Target, a C_GCAxxG_C_C family protein from Mogibacterium: MTKETVAENFKNGIDCGQVVAGQFEEETGYSLSQLRKMSACYAAGMMRGETCGAVLAAYNVIGLIYGHDEEGDDVQKGQMLQKMLRFNELFGEKYSQGFQCKELLGADISTPEGGKKINEENLLFNLCPAICCDVVEVLKKVISE

Starting binder, a 71-residue minibinder: GRFDPDDEEDLNELRDRIFDLLEELMEAQGEGDDEAMRQFYFEIFYHMYRWDADELEEAIARLEEMLRRAQ

The site on the target includes a helical stretch carrying P112, E113, G115, K116, N119 and E120, flanked by loop residues I109, S110, T111 and L124. Nearby lie M47 and the segment around K11. The binder meets this surface with two helices. Helix 1, which includes positions 12 to 26, runs along the target's helical stretch, while helix 2, which includes positions 41 to 50, faces the loops. All structures and outcomes here are computational predictions, not experimental measurements. Each design is compared with the parent sequence, meaning the best one found up to that point.

## Design 1: F19E+D20F+R50Q

Modeling suggests that, upon F19E+D20F+R50Q, the binder loses a great deal of affinity for the target. In the parent sequence, F19 on helix 1 lies against the target's G115, K116 and N119, and D20 forms a salt bridge with K116. On helix 2, R50 touches the target's K11. The mutant cannot be placed reliably, so its contacts are unknown. Replacing an interface ring with a charge and removing a salt bridge could both be costly, but their effects cannot be separated.

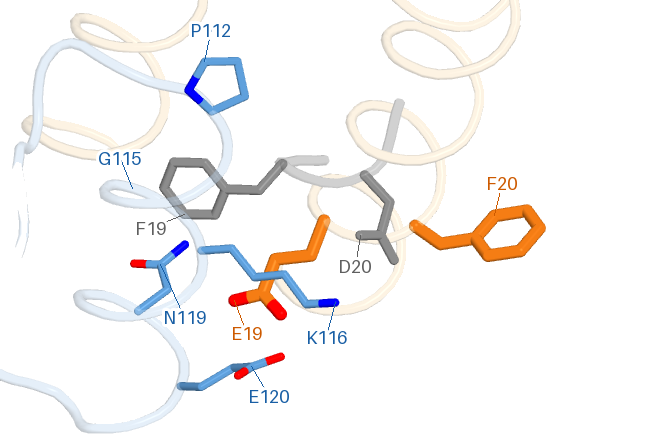
F19E and D20F beside target P112, G115, K116, N119 and E120, with old side chains in gray, new ones in orange and target residues in blue. These views use one predicted model apiece and draw its polar contacts as dashes; a bond that most other predictions lack is treated as absent in the text.

## Design 2: F45Y

F45Y, when placed in the parent sequence, unfavorably shifts predicted binding. The binder's F45, on helix 2, rests against the target's I109 and L124, both nonpolar. Tyrosine adds only a hydroxyl, yet no dependable binding geometry emerges. A reasonable inference is that this snug, greasy spot has little room for an extra polar group.

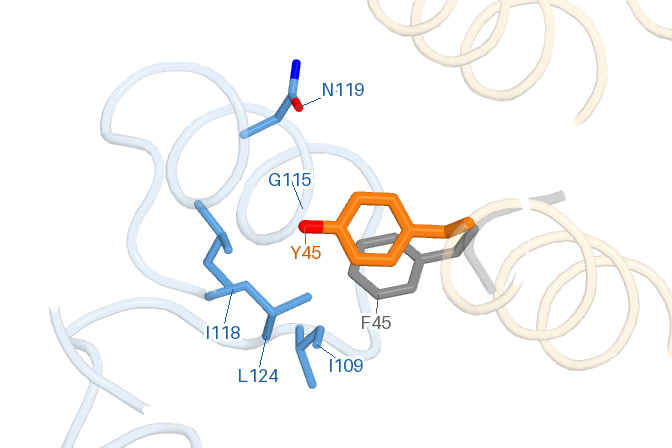
F45Y near target I109, G115, I118, N119 and L124.

## Design 3: E8D+R15T+F19S

After E8D+R15T+F19S, the binder is expected to bind more loosely. All of these mutations lie on helix 1. The shorter D8 loses the salt bridge that E8 makes with the target's K11, while T15 hydrogen bonds to the target's N119, which R15 only grazes. S19 keeps contact with the target's K116 but gives up G115 and N119. A salt bridge also appears between binder E23 and target K116. The polar gains apparently fail to repay the loss of the ring, the K11 pairing, or both.

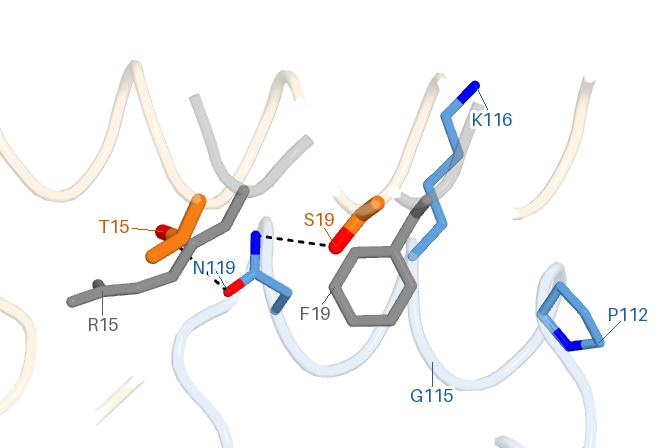
F19S and R15T near target P112, G115, K116 and N119.

## Design 4: Y41K+F42A+F45S

Upon Y41K+F42A+F45S, modeled affinity falls sharply. In the parent sequence, the binder's Y41 hydrogen bonds to the target backbone at I109 and T111 and lies across S110, T111 and P112. Its neighbor F42 covers the target's A44, M47 and S110, and F45 covers I109 and L124. The mutant has no trustworthy bound structure, probably because lysine, alanine and serine cannot replace so much aromatic surface on helix 2.

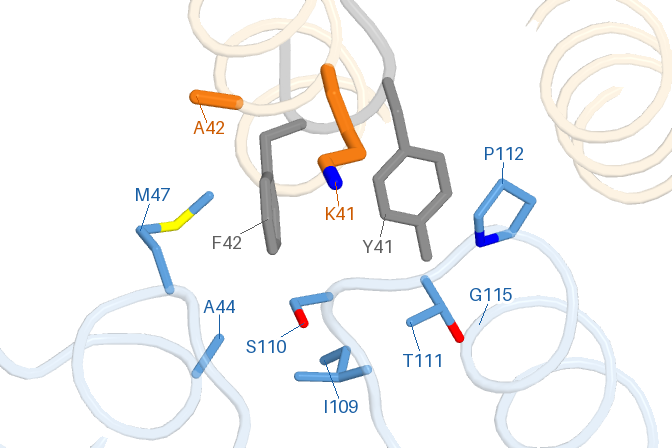
Y41K and F42A near target A44, M47, I109, S110, T111, P112 and G115.

## Design 5: F19L+Y49H

F19L+Y49H shifts computed binding in the unfavorable direction. The binder's L19 still reaches the target's K116 and N119 but no longer covers G115. Glycine has no side chain, so it leaves a flat patch of helix that a ring can cover well. On helix 2, Y49 hydrogen bonds to the target's N119 and contacts L124 and F125, whereas the smaller H49 only brushes them. Both mutations thin the packing, and either could account for the loss.

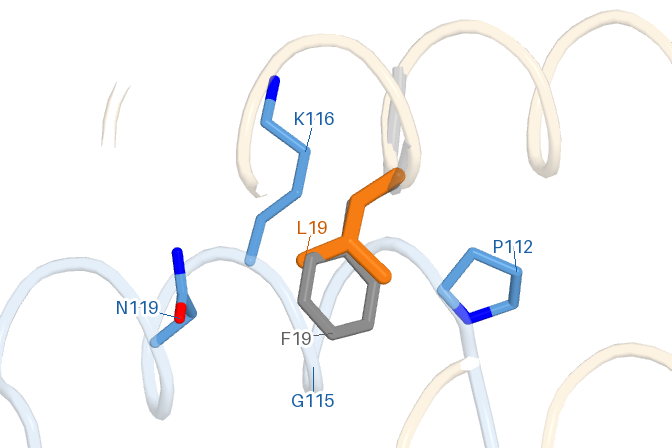
F19L near target P112, G115, K116 and N119.

## Design 6: E23Q+M26V+Y41L

After E23Q+M26V+Y41L, the model points to looser binding. Binder Q23 removes a negative charge from beside the target's E113 and contacts P112, but V26 hardly reaches that proline, on which M26 rests. Binder L41 has no hydroxyl to offer the target backbone and retains only its contact with S110. The binder settles in a different position, with F45 moving from the target's L124 toward A44 and M47. Loss of the tyrosine anchor is a plausible cause, though it is not tested alone.

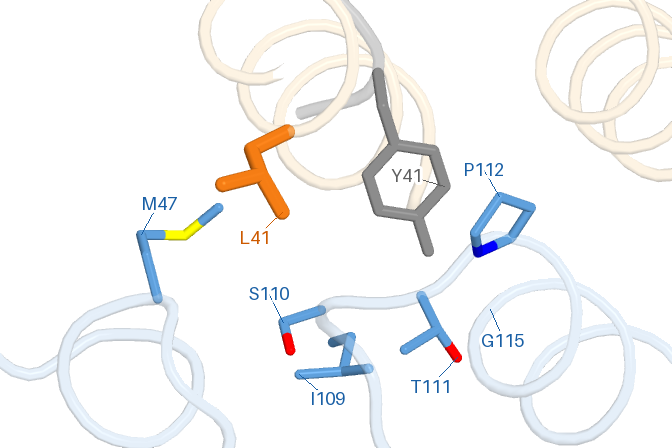
Y41L near target M47, I109, S110, T111, P112 and G115.

## Design 7: N12S

Modeling suggests that, upon N12S, the binder gains affinity. The binder's N12, on helix 1, makes a backbone hydrogen bond with the target's N119. S12 preserves it and adds a hydrogen bond through its side chain. Binder R15 now bonds to N119 too, while Y49 stops doing so. The short hydroxyl seems to suit the target's amide better than the longer asparagine does. N12S is carried into the parent sequence.

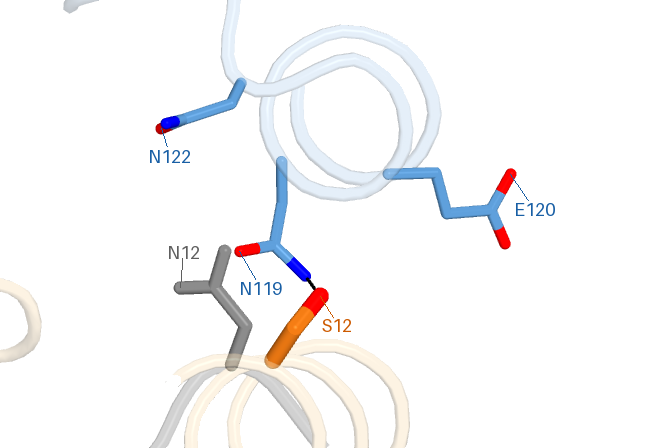
N12S near target N119, E120 and N122.

## Design 8: D16S

D16S, when placed in the parent sequence, leaves predicted binding about where it was. The binder's D16, on helix 1, touches the target's K116 and E120 and hydrogen bonds to N119, but its negative charge sits close to that of E120. Serine keeps the hydrogen bond while shedding both the packing and the repulsion, which may cancel. The parent sequence keeps D16.

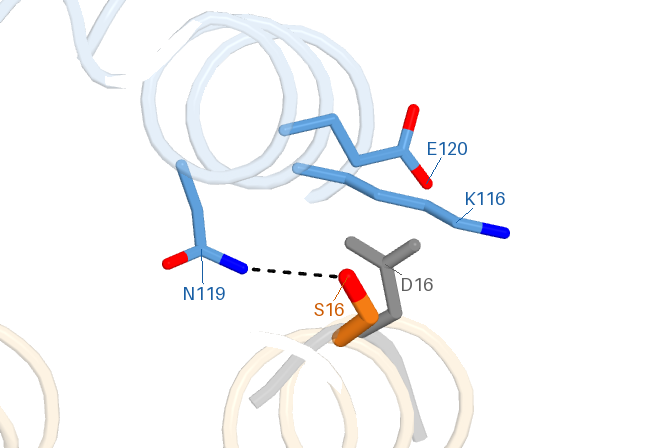
D16S near target K116, N119 and E120.

## Design 9: L22I+F42L+Y49F

After L22I+F42L+Y49F, the binder is predicted to bind tighter. Binder I22 contacts the target's P112 just as leucine does. L42 keeps the target's M47 while releasing A44 and S110. F49 lies against the target's N119 and L124, and since Y49 no longer hydrogen bonds to N119 in the parent sequence, the hydroxyl may be expendable. Elsewhere, binder F45 trades the target's L124 for G115, and R50 reaches G13. The nonpolar face may fit better as a whole, but no single mutation can be credited. All three are carried forward.

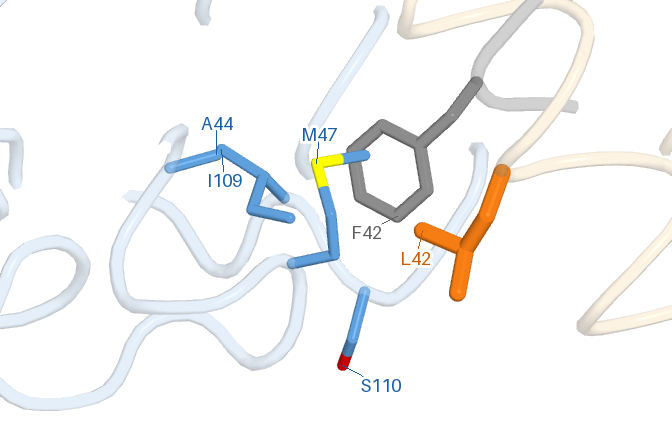
F42L near target A44, M47, I109 and S110.

## Design 10: E9D

Upon E9D, the binder retains its modeled affinity. Position 9, on helix 1, makes no lasting contact with the target as either glutamate or aspartate. Shortening a side chain outside the interface while keeping its charge would be expected to matter little, and the mutation is not kept.

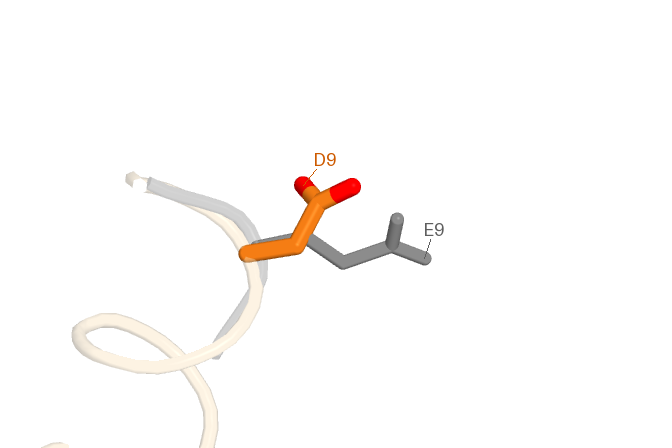
E9D, with no target residue close enough to be drawn.

## Design 11: E23R

E23R leaves computed binding essentially unchanged. In the current parent sequence, the binder's E23 rests on the target's P112, whereas R23 lies against E113. Reversing the charge near a glutamate looks attractive, but no salt bridge forms, and one contact simply replaces another. The parent sequence stays as it is.

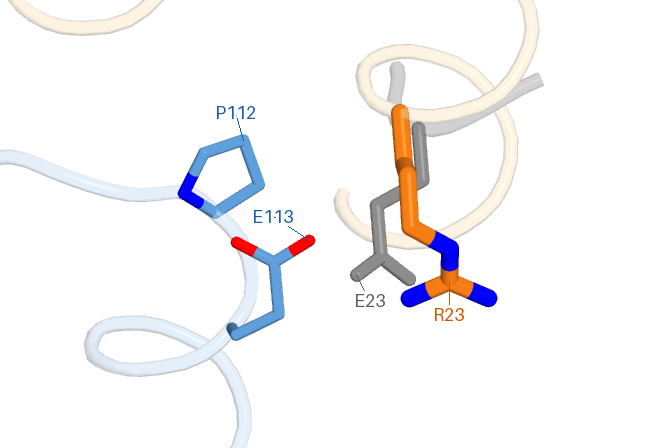
E23R near target P112 and E113.

## Design 12: E23I+M26R

After E23I+M26R, tighter binding is expected. Binder I23 lies against both P112 and E113 of the target, offering a nonpolar surface to the proline ring. About a helical turn away, R26 gives up methionine's contact with P112 and forms a salt bridge with E113. Position 26 thus seems better placed than position 23 to pair with this glutamate, although neither mutation is tested alone. Binder D16 also exchanges its hydrogen bond to the target's N119 for a salt bridge with K116, and R50 bonds to the backbone of target K11. Both mutations join the parent sequence.

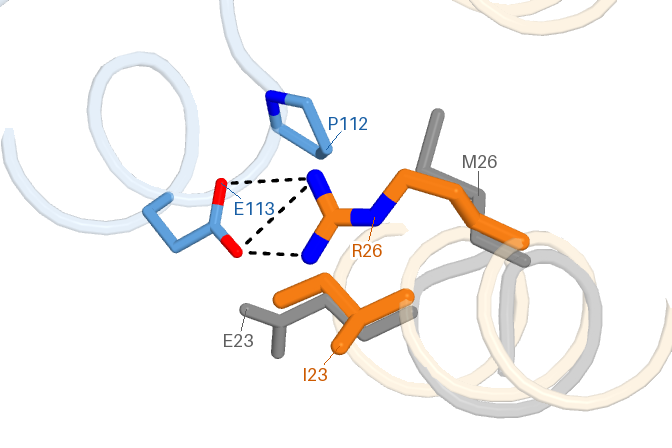
E23I and M26R near target P112 and E113.

## Design 13: R38Q

Modeling suggests that, upon R38Q, the binder keeps about the same affinity. The binder's R38, on helix 2, only skims the target's M47 and S110, while Q38 hydrogen bonds to the S110 backbone. A bond at the rim of an interface may be worth little more than the bond to water it replaces. R38 is retained.

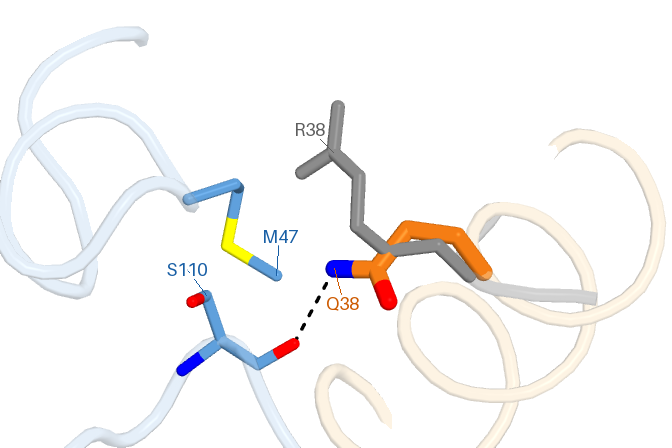
R38Q near target M47 and S110.

## Design 14: D16H+Y41F+F45W

D16H+Y41F+F45W, when placed in the parent sequence, shifts predicted binding very unfavorably. Binder H16 hydrogen bonds to the target's E120 but loses the salt bridge with K116. F41 still covers the target's S110, T111 and P112, yet cannot bond to the backbone of I109 and T111. W45 bonds to the I109 backbone itself and contacts I109, G115 and L124. These contacts alone do not explain so large a loss. The missing tyrosine hydroxyl and crowding by tryptophan are both possible causes.

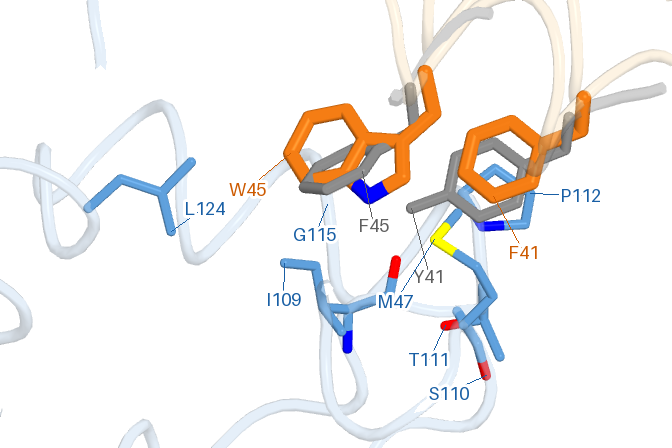
Y41F and F45W near target M47, I109, S110, T111, P112, G115 and L124.

## Design 15: D16S+Q29A+R38Q

After D16S+Q29A+R38Q, the binder is predicted to bind much as before. Binder S16 sits only at the edge of contact with the target's K116, N119 and E120, so the attraction to K116 and the repulsion from E120 disappear together. Position 29, on helix 1, stays clear of the target, and Q38 again bonds to the backbone of target S110. The result agrees with the neutral outcomes of D16S and R38Q singly, and none of these mutations is kept.

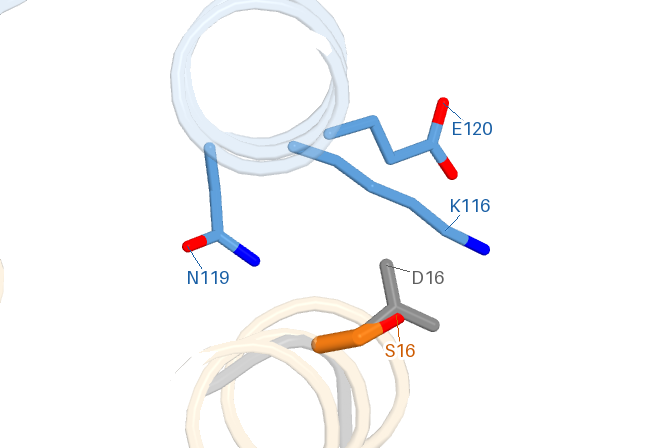
D16S, from the design that includes Q29A and R38Q, near target K116, N119 and E120.

## Design 16: D16S+I44T

Upon D16S+I44T, computed affinity holds steady. Binder S16 again makes only glancing contact with the target's K116, N119 and E120. Position 44 lies on helix 2 but does not engage the target as either isoleucine or threonine. The salt bridge from D16 appears dispensable, perhaps because it comes with a repulsion. The parent sequence is unchanged.

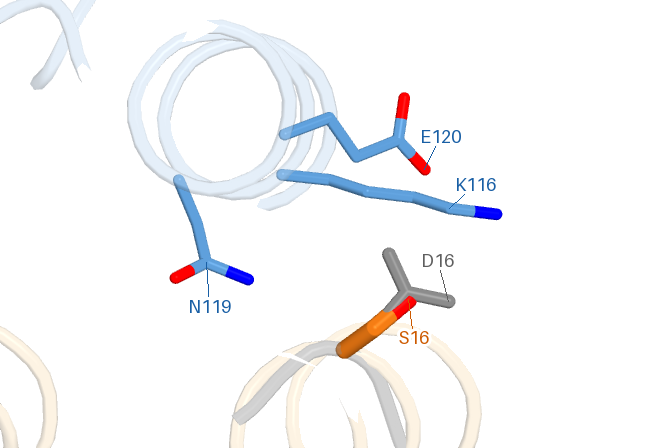
D16S, from the design that includes I44T, near target K116, N119 and E120.

## Design 17: F19W+R26M+R38M

F19W+R26M+R38M greatly weakens predicted binding. In the parent sequence, the binder's F19 fits among the target's P112, G115, K116 and N119, R26 pairs with E113, and R38 is peripheral. The model finds no convincing placement for the mutant. Methionine at position 26 is compatible with a bound structure in earlier designs, and position 38 tolerates glutamine, so suspicion falls mainly on the bulk of tryptophan. Loss of the salt bridge may also contribute.

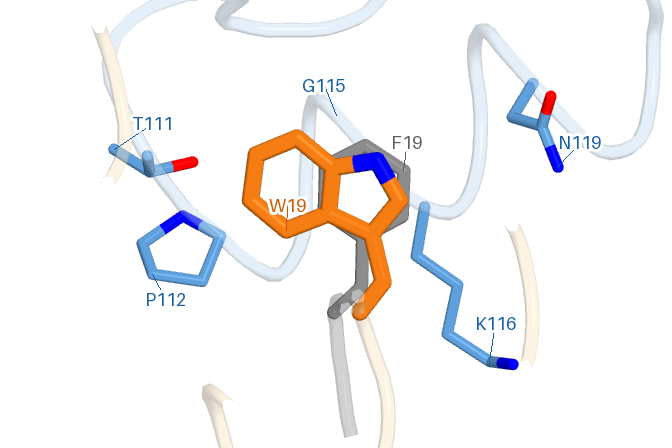
F19W near target T111, P112, G115, K116 and N119.

## The resulting binder

The best sequence is that of design 12, which differs from the start by N12S+L22I+E23I+M26R+F42L+Y49F. It is predicted to bind far better than the starting binder, and its interface is modeled with confidence.

Final binder: GRFDPDDEEDLSELRDRIFDLIIELREAQGEGDDEAMRQFYLEIFYHMFRWDADELEEAIARLEEMLRRAQ

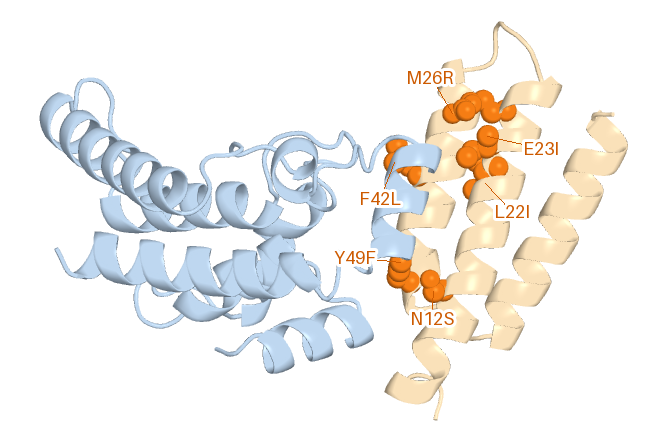
The final complex, with the target in pale blue, the binder in pale orange and side chains that differ from the start as orange spheres.

## What this target wants

The predictions favor a closely fitted core built from the binder's F19, Y41 and F45. Phenylalanine at 19 covers the target helix around G115, tyrosine at 41 bonds to the loop backbone at I109 and T111, and phenylalanine at 45 lies against I109 and G115. Every design that alters one of these is predicted to fare worse, although only F45Y is tested alone.

Around this core, the predictions favor a serine at binder position 12 to hydrogen bond with the target's N119. As groups, they also favor isoleucine at 22 against P112, leucine at 42 against M47 and phenylalanine at 49 against L124, along with isoleucine at 23 over P112 and arginine at 26 paired with E113. Binder positions 9, 16, 29, 38 and 44 accept the conservative or smaller replacements tried in the neutral designs, without predicted gain.

The changes to avoid are those that shrink, enlarge or add polarity to the rings at binder positions 19 and 45, or that remove the hydroxyl at 41. In these models, new hydrogen bonds elsewhere do not make up for a disturbed core.